A nanobody against a bacterial acyl carrier protein

The starting design is a 120-residue nanobody that sits against a largely helical face of an acyl carrier protein from Pseudomonadota, using its three binding loops (CDR1, CDR2 and CDR3) and part of its framework. All structures and binding effects described here are computed, not measured.

Target: MELAIAQIKEIVEYALDRELDAFSMAADFYEAYMMDSLGAVALVVEVQKRCDVRIPDERMPQVRTGEQLAAIVAELRGAATLHEVAA

Starting design: QVQLQESGGGLVQPGGSLRLSCAASGSTSSIYVMGWYRQTPGNQRELVATISHRGRTRYADSLKGRFTISRENAENTVYLQMNSLKPEDTAIYYCKYLQFLPRYDVESYWGQGTQVTVSS

Numbering is sequential along each chain and follows no antibody scheme. Binder Val33 in CDR1 rests against target Ser37, Leu38 and Val41, and framework Leu47 meets target Val45. In CDR2, Ser52 and Arg56 touch target Leu38, Arg56 forms a salt bridge with target Asp36, and Arg58 hydrogen-bonds to the backbone of target Tyr14 and Ala15. In CDR3, Lys96, Leu98 and Ser108 gather around target Asp57, while Phe100 lies against target Ser37 and Met60. Every swap is in the binder and is made on the running best, initially the starting design.

Phenylalanine in place of Asp105, with isoleucine in place of Val106, is a predicted loss for binding. Neither residue at CDR3 position 105 keeps steady contact with the target. Ile106 reaches target Met60 and Pro61, where valine only grazed Asp57, but binder Leu98 loses Asp57 and Phe100 loses Met60. The added bulk may displace its neighbours.

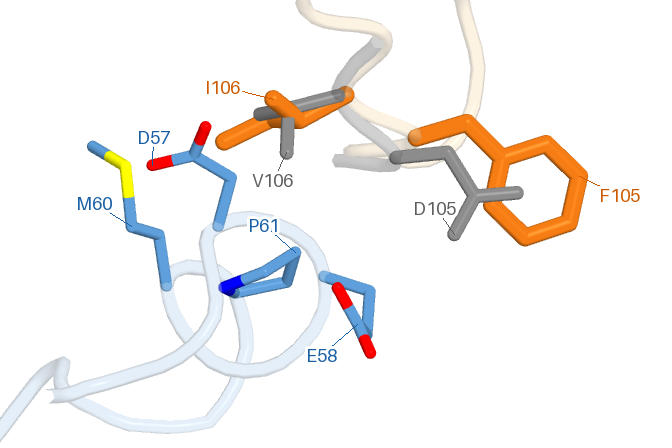
Isoleucine at 106 and phenylalanine at 105 near target Asp57, Met60 and Pro61, with old side chains gray, new ones orange and target residues blue. Dashes in these pictures mark polar contacts in a single prediction; the text counts only contacts that most of the models share.

The variant with tyrosine in place of Val33 and lysine in place of Arg56 is predicted to bind far less strongly than the running best. It has no reliable placement on the target. A ring may not fit where valine met target Leu38 and Val41, and lysine may reproduce arginine's bridge to Asp36 poorly.

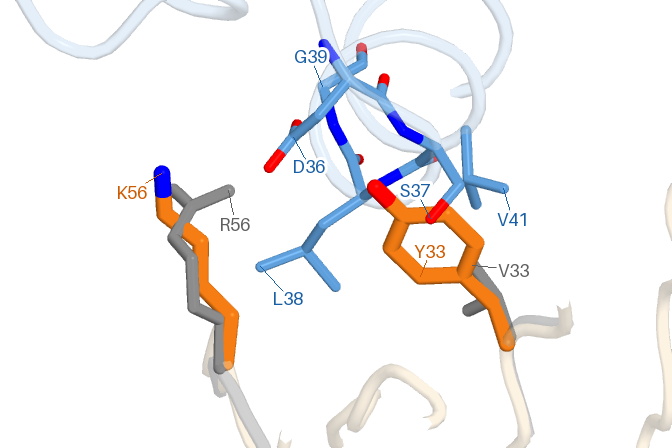
Tyrosine at 33 and lysine at 56, laid onto the earlier pose beside target Asp36, Leu38 and Val41.

Introduced alone, leucine in place of Val33 greatly loosens predicted binding. Again the binder's position is uncertain. Leucine is hydrophobic like valine but longer, which suggests that the space against target Ser37, Leu38 and Val41 demands a compact shape.

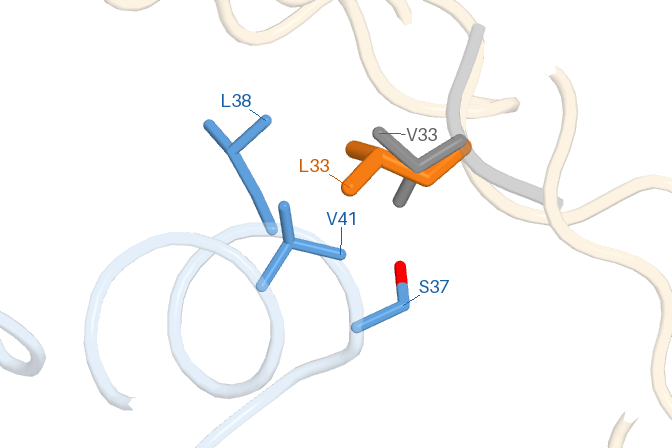
Leucine at 33, laid onto the earlier pose beside target Ser37, Leu38 and Val41.

With leucine in place of Ile51 and tyrosine in place of Phe100, the modelled hold on the target is much looser. No dependable pose emerges. Ile51 in CDR2 only brushed target Leu38, whereas Phe100 lay against Ser37 and Met60, where an added hydroxyl may be hard to accommodate. Either swap could be responsible.

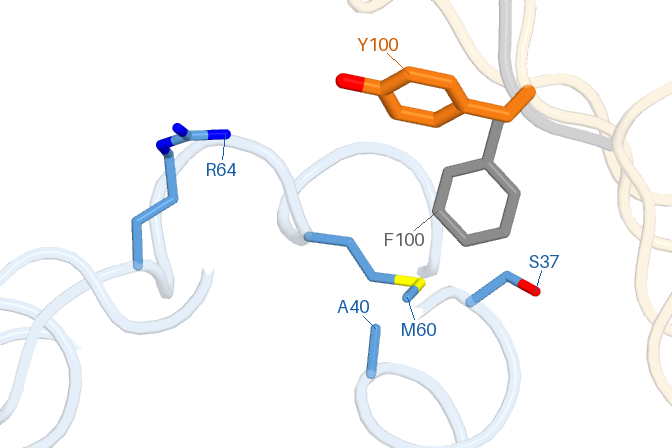
Tyrosine at 100, laid onto the earlier pose near target Ser37 and Met60.

Predicted affinity with glycine in place of Tyr32 and asparagine in place of Leu98 shows a steep decline from the running best. The binding geometry is unresolved. Tyr32 only skimmed target Ser37, but glycine could make CDR1 more flexible, and asparagine removes hydrophobic surface that rested against target Asp57.

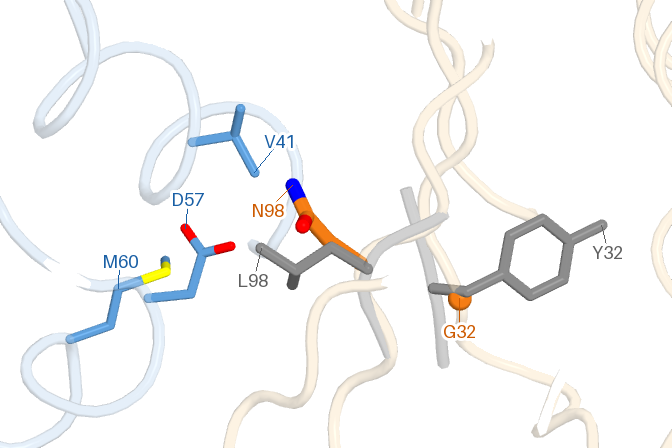
Asparagine at 98 and glycine at 32, laid onto the earlier pose near target Val41, Asp57 and Met60.

Asparagine in place of Ile31, with threonine in place of Ile51, is a predicted gain for binding. Before and after, position 31 in CDR1 only grazes target Ser37 and position 51 only grazes Leu38, so the contacts do not explain the gain. Both swaps enter the running best.

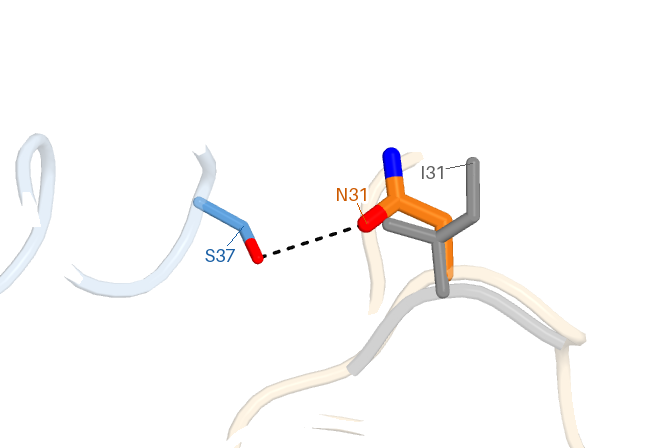
Asparagine at 31 beside target Ser37.

The variant with tyrosine in place of Lys96 and lysine in place of Ser108 is expected to bind much less strongly. The original residues held target Asp57 through a salt bridge and a hydrogen bond, respectively. The binder now adopts a different pose, with Tyr96 hydrogen-bonded and Lys108 salt-bridged to target Glu31. These new bonds apparently cannot replace the original arrangement.

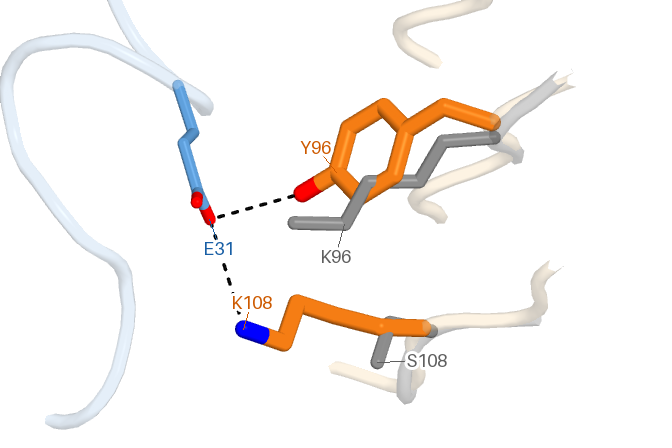
Tyrosine at 96 and lysine at 108 near target Glu31, with the old binder laid onto the new pose.

Built into the running best, leucine in place of Ser52 and aspartate in place of Tyr104 sharply loosen predicted binding. The binder shifts, and position 52 trades target Leu38 for Ala42, while position 104 in CDR3 stays peripheral near Pro61. Binder His53 and Arg56 find new contacts, but Val33 loses target Ser37 and Leu38, and Leu47 loses Val45. Leucine may be too bulky to sit where serine did.

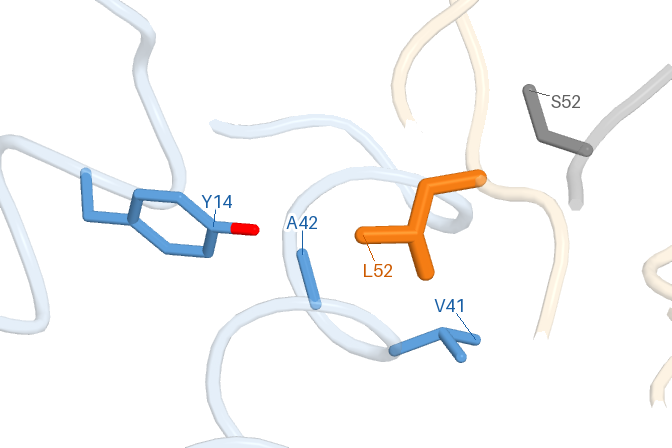
Leucine at 52 near target Tyr14, Val41 and Ala42, with the old binder laid onto the new pose.

With tryptophan in place of Thr50 and tyrosine in place of Arg56, the computed hold is far looser. The variant cannot be placed with confidence. A large ring may crowd target Leu38 and Val41, which Thr50 in CDR2 only brushed, and tyrosine lacks the charge to pair with Asp36.

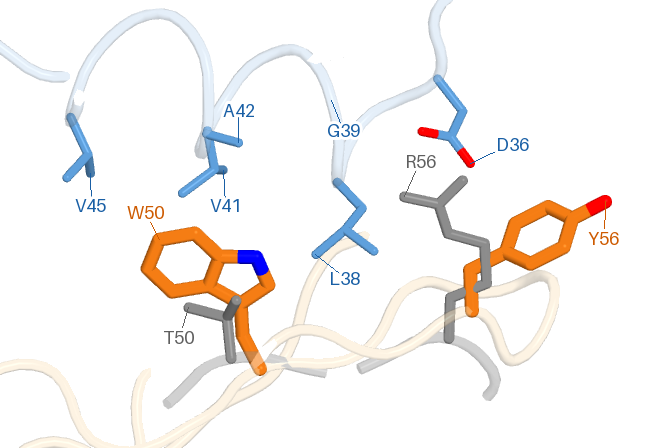
Tryptophan at 50 and tyrosine at 56 near target Asp36, Leu38 and Val41.

Expected affinity with phenylalanine in place of both Ser52 and Leu98 falls far below that of the running best. No trustworthy complex results. Ser52 lay against target Leu38, and Leu98 by now touched both Asp57 and Met60, so either ring could overfill an occupied space.

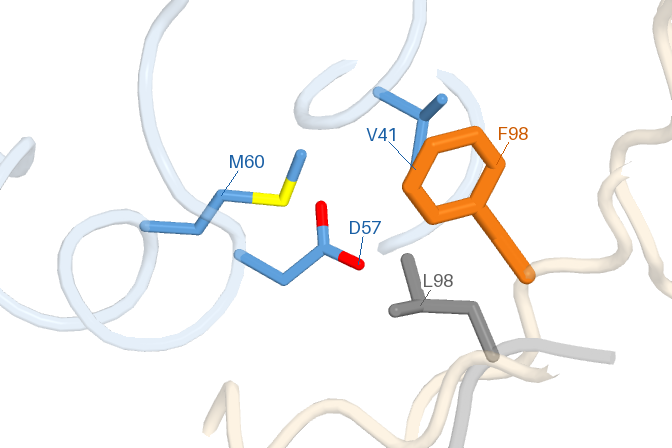
Phenylalanine at 98 near target Val41, Asp57 and Met60.

Alanine in place of Val106 is a computed gain for binding. Valine touched target Asp57 and Pro61 in the running best, and alanine keeps only Pro61. However, binder Phe100 now reaches Pro61 too, and the backbone of Tyr104 hydrogen-bonds to target Gln62. A smaller side chain seems to let CDR3 settle closer, consistent with the earlier loss involving isoleucine. Ala106 is carried forward.

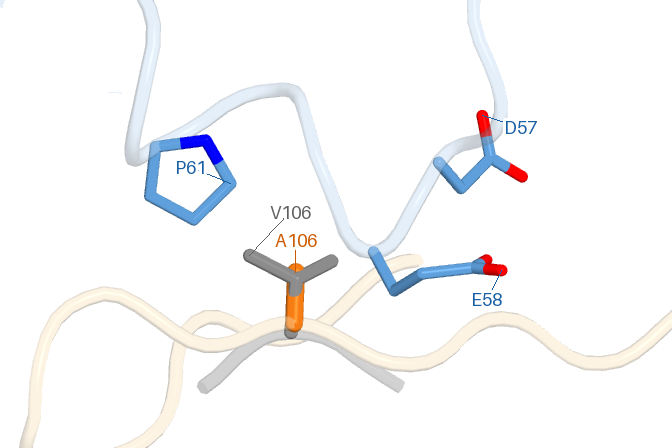
Alanine at 106 near target Asp57, Glu58 and Pro61.

The variant with glutamate in place of Tyr104 is predicted to bind less strongly than the running best. Tyrosine lay against target Pro61 and Arg64, with its backbone bonded to Gln62, whereas glutamate only skims Pro61. Despite the nearby positive charge of Arg64, a broad ring appears to suit this surface better than an acid.

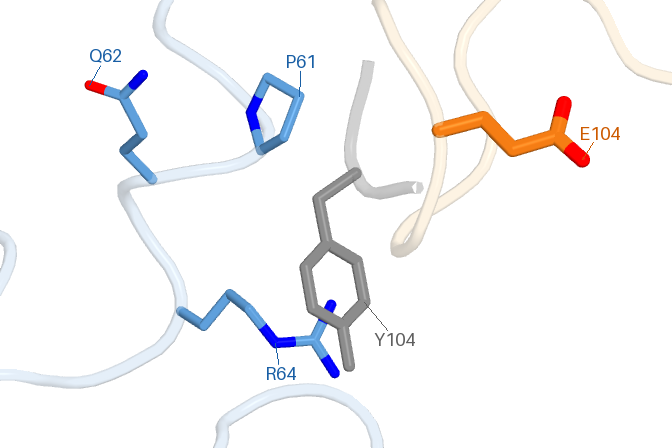
Glutamate at 104 near target Pro61, Gln62 and Arg64.

Together, tryptophan in place of Arg56 and glycine in place of Asp105 greatly weaken modelled binding. The pose is indeterminate. Tryptophan cannot form the salt bridge with target Asp36, and although Asp105 only grazed target Glu58 and Pro61, glycine could unsettle CDR3.

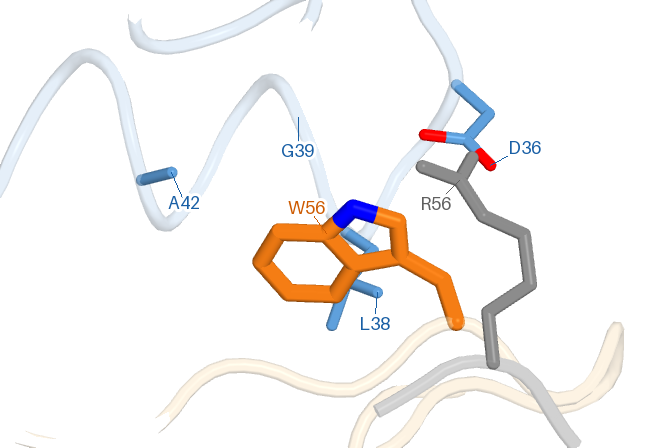
Tryptophan at 56, laid onto the earlier pose near target Asp36 and Leu38.

With glutamine in place of Thr50, the predicted hold is looser. Glutamine presses against target Leu38 and Val41, which threonine only brushed. The extra contact brings a polar amide onto a hydrophobic patch, probably shedding water without gaining hydrogen bonds in return.

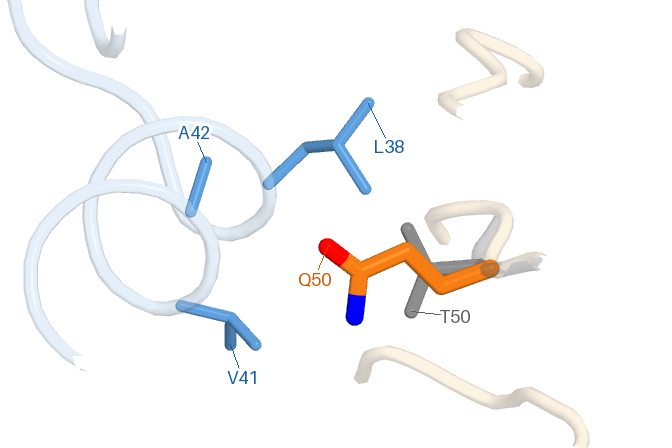
Glutamine at 50 near target Leu38, Val41 and Ala42.

Computed affinity with tyrosine in place of Val33 and isoleucine in place of Tyr104 drops steeply. The binder finds no convincing position. Like every enlargement tried at 33, tyrosine may crowd target Ser37, Leu38 and Val41, while isoleucine removes the ring that covered Pro61 and Arg64.

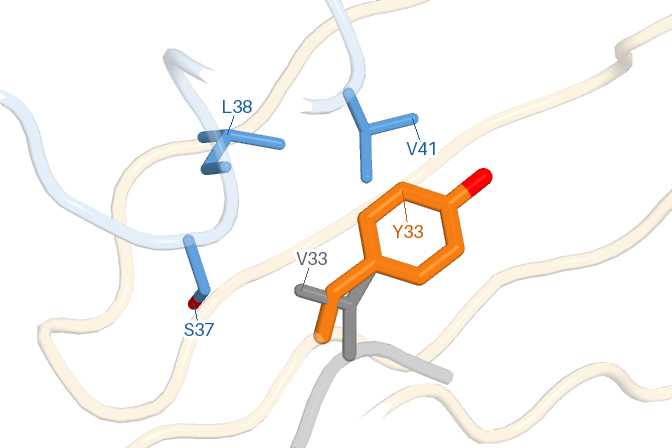
Tyrosine at 33 near target Ser37, Leu38 and Val41.

Leucine in place of Phe100, with threonine in place of Ser108, is a large predicted loss for binding. Its placement is unreliable. Leucine offers less surface to target Ser37, Met60 and Pro61, and threonine's extra methyl may disturb the hydrogen bond to Asp57.

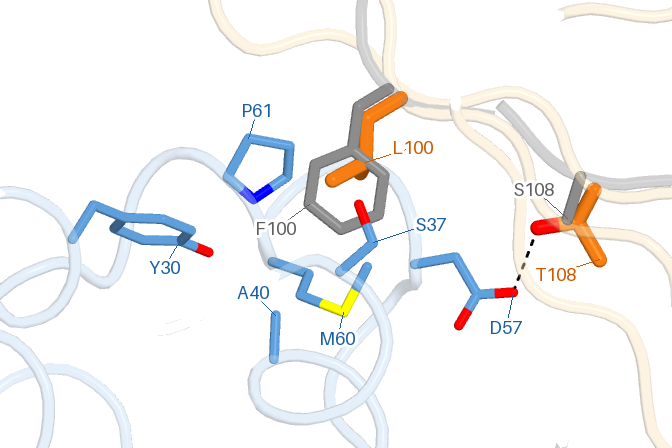
Leucine at 100 and threonine at 108 near target Ser37, Asp57, Met60 and Pro61.

The variant with only tyrosine in place of Phe100 is expected to bind less strongly than the running best. The ring keeps target Ser37 and Pro61 but loses Met60. As in the earlier variant containing this swap, the hydroxyl may prevent it from seating against the methionine.

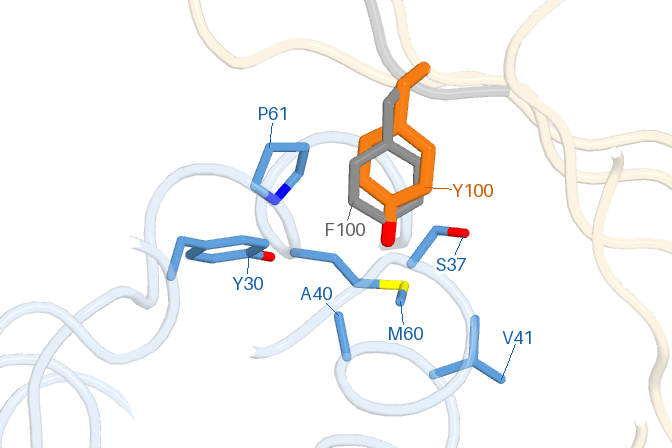
Tyrosine at 100 near target Ser37, Met60 and Pro61.

Added to the running best, isoleucine in place of Thr28 and asparagine in place of Ser52 tighten predicted binding. Position 28 in CDR1 has no lasting target contact either way. Asn52 keeps target Leu38 and adds a hydrogen bond to Ser37, which leucine and phenylalanine side chains cannot make. That bond is a plausible cause, though the swaps are not tested separately. Both are kept.

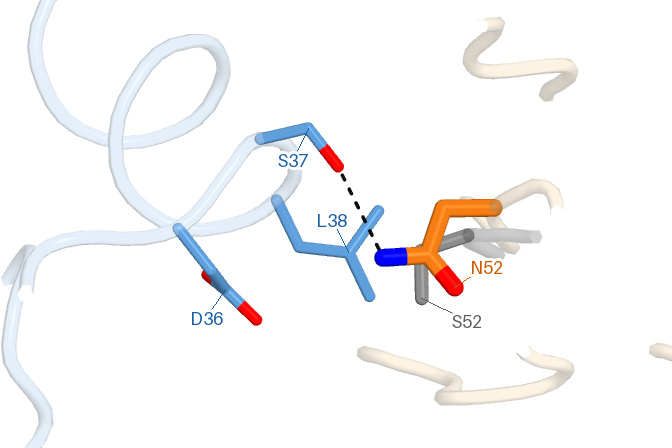
Asparagine at 52 near target Asp36, Ser37 and Leu38.

This last variant is the best overall. It carries Ile28, Asn31, Thr51, Asn52 and Ala106, has a confidently modelled interface, and is predicted to bind far better than the starting design.

Final design: QVQLQESGGGLVQPGGSLRLSCAASGSISSNYVMGWYRQTPGNQRELVATTNHRGRTRYADSLKGRFTISRENAENTVYLQMNSLKPEDTAIYYCKYLQFLPRYDAESYWGQGTQVTVSS

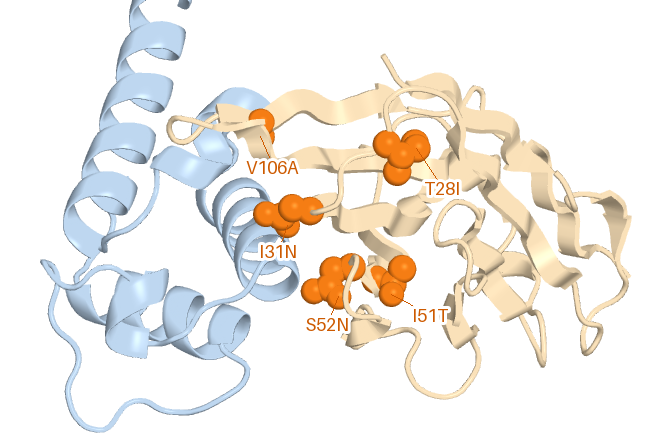
The final complex, with the target pale blue, the binder pale orange and side chains that differ from the start as orange spheres.

The predictions favor a binder that covers the target's hydrophobic patch with closely fitting side chains and pairs the acids on either side. Around target Ser37, Leu38 and Val41, they favor compact valine at binder position 33, small threonine at 50 and a modest hydrogen-bonding residue at 52. The best design also retains Arg56 against target Asp36, and Lys96 and Ser108 against Asp57, although these are only ever changed alongside other swaps. Leu47 on target Val45 and Arg58 on the backbone of Tyr14 and Ala15 contribute contacts but are untested.

Along target Met60, Pro61 and Arg64, the predictions favor leucine at binder position 98, phenylalanine at 100, tyrosine at 104 and a small residue at 106. They weigh against extra bulk at 33, 50 or 106, large hydrophobic groups at 52, a ring hydroxyl at 100, an acid at 104, and giving up either salt bridge.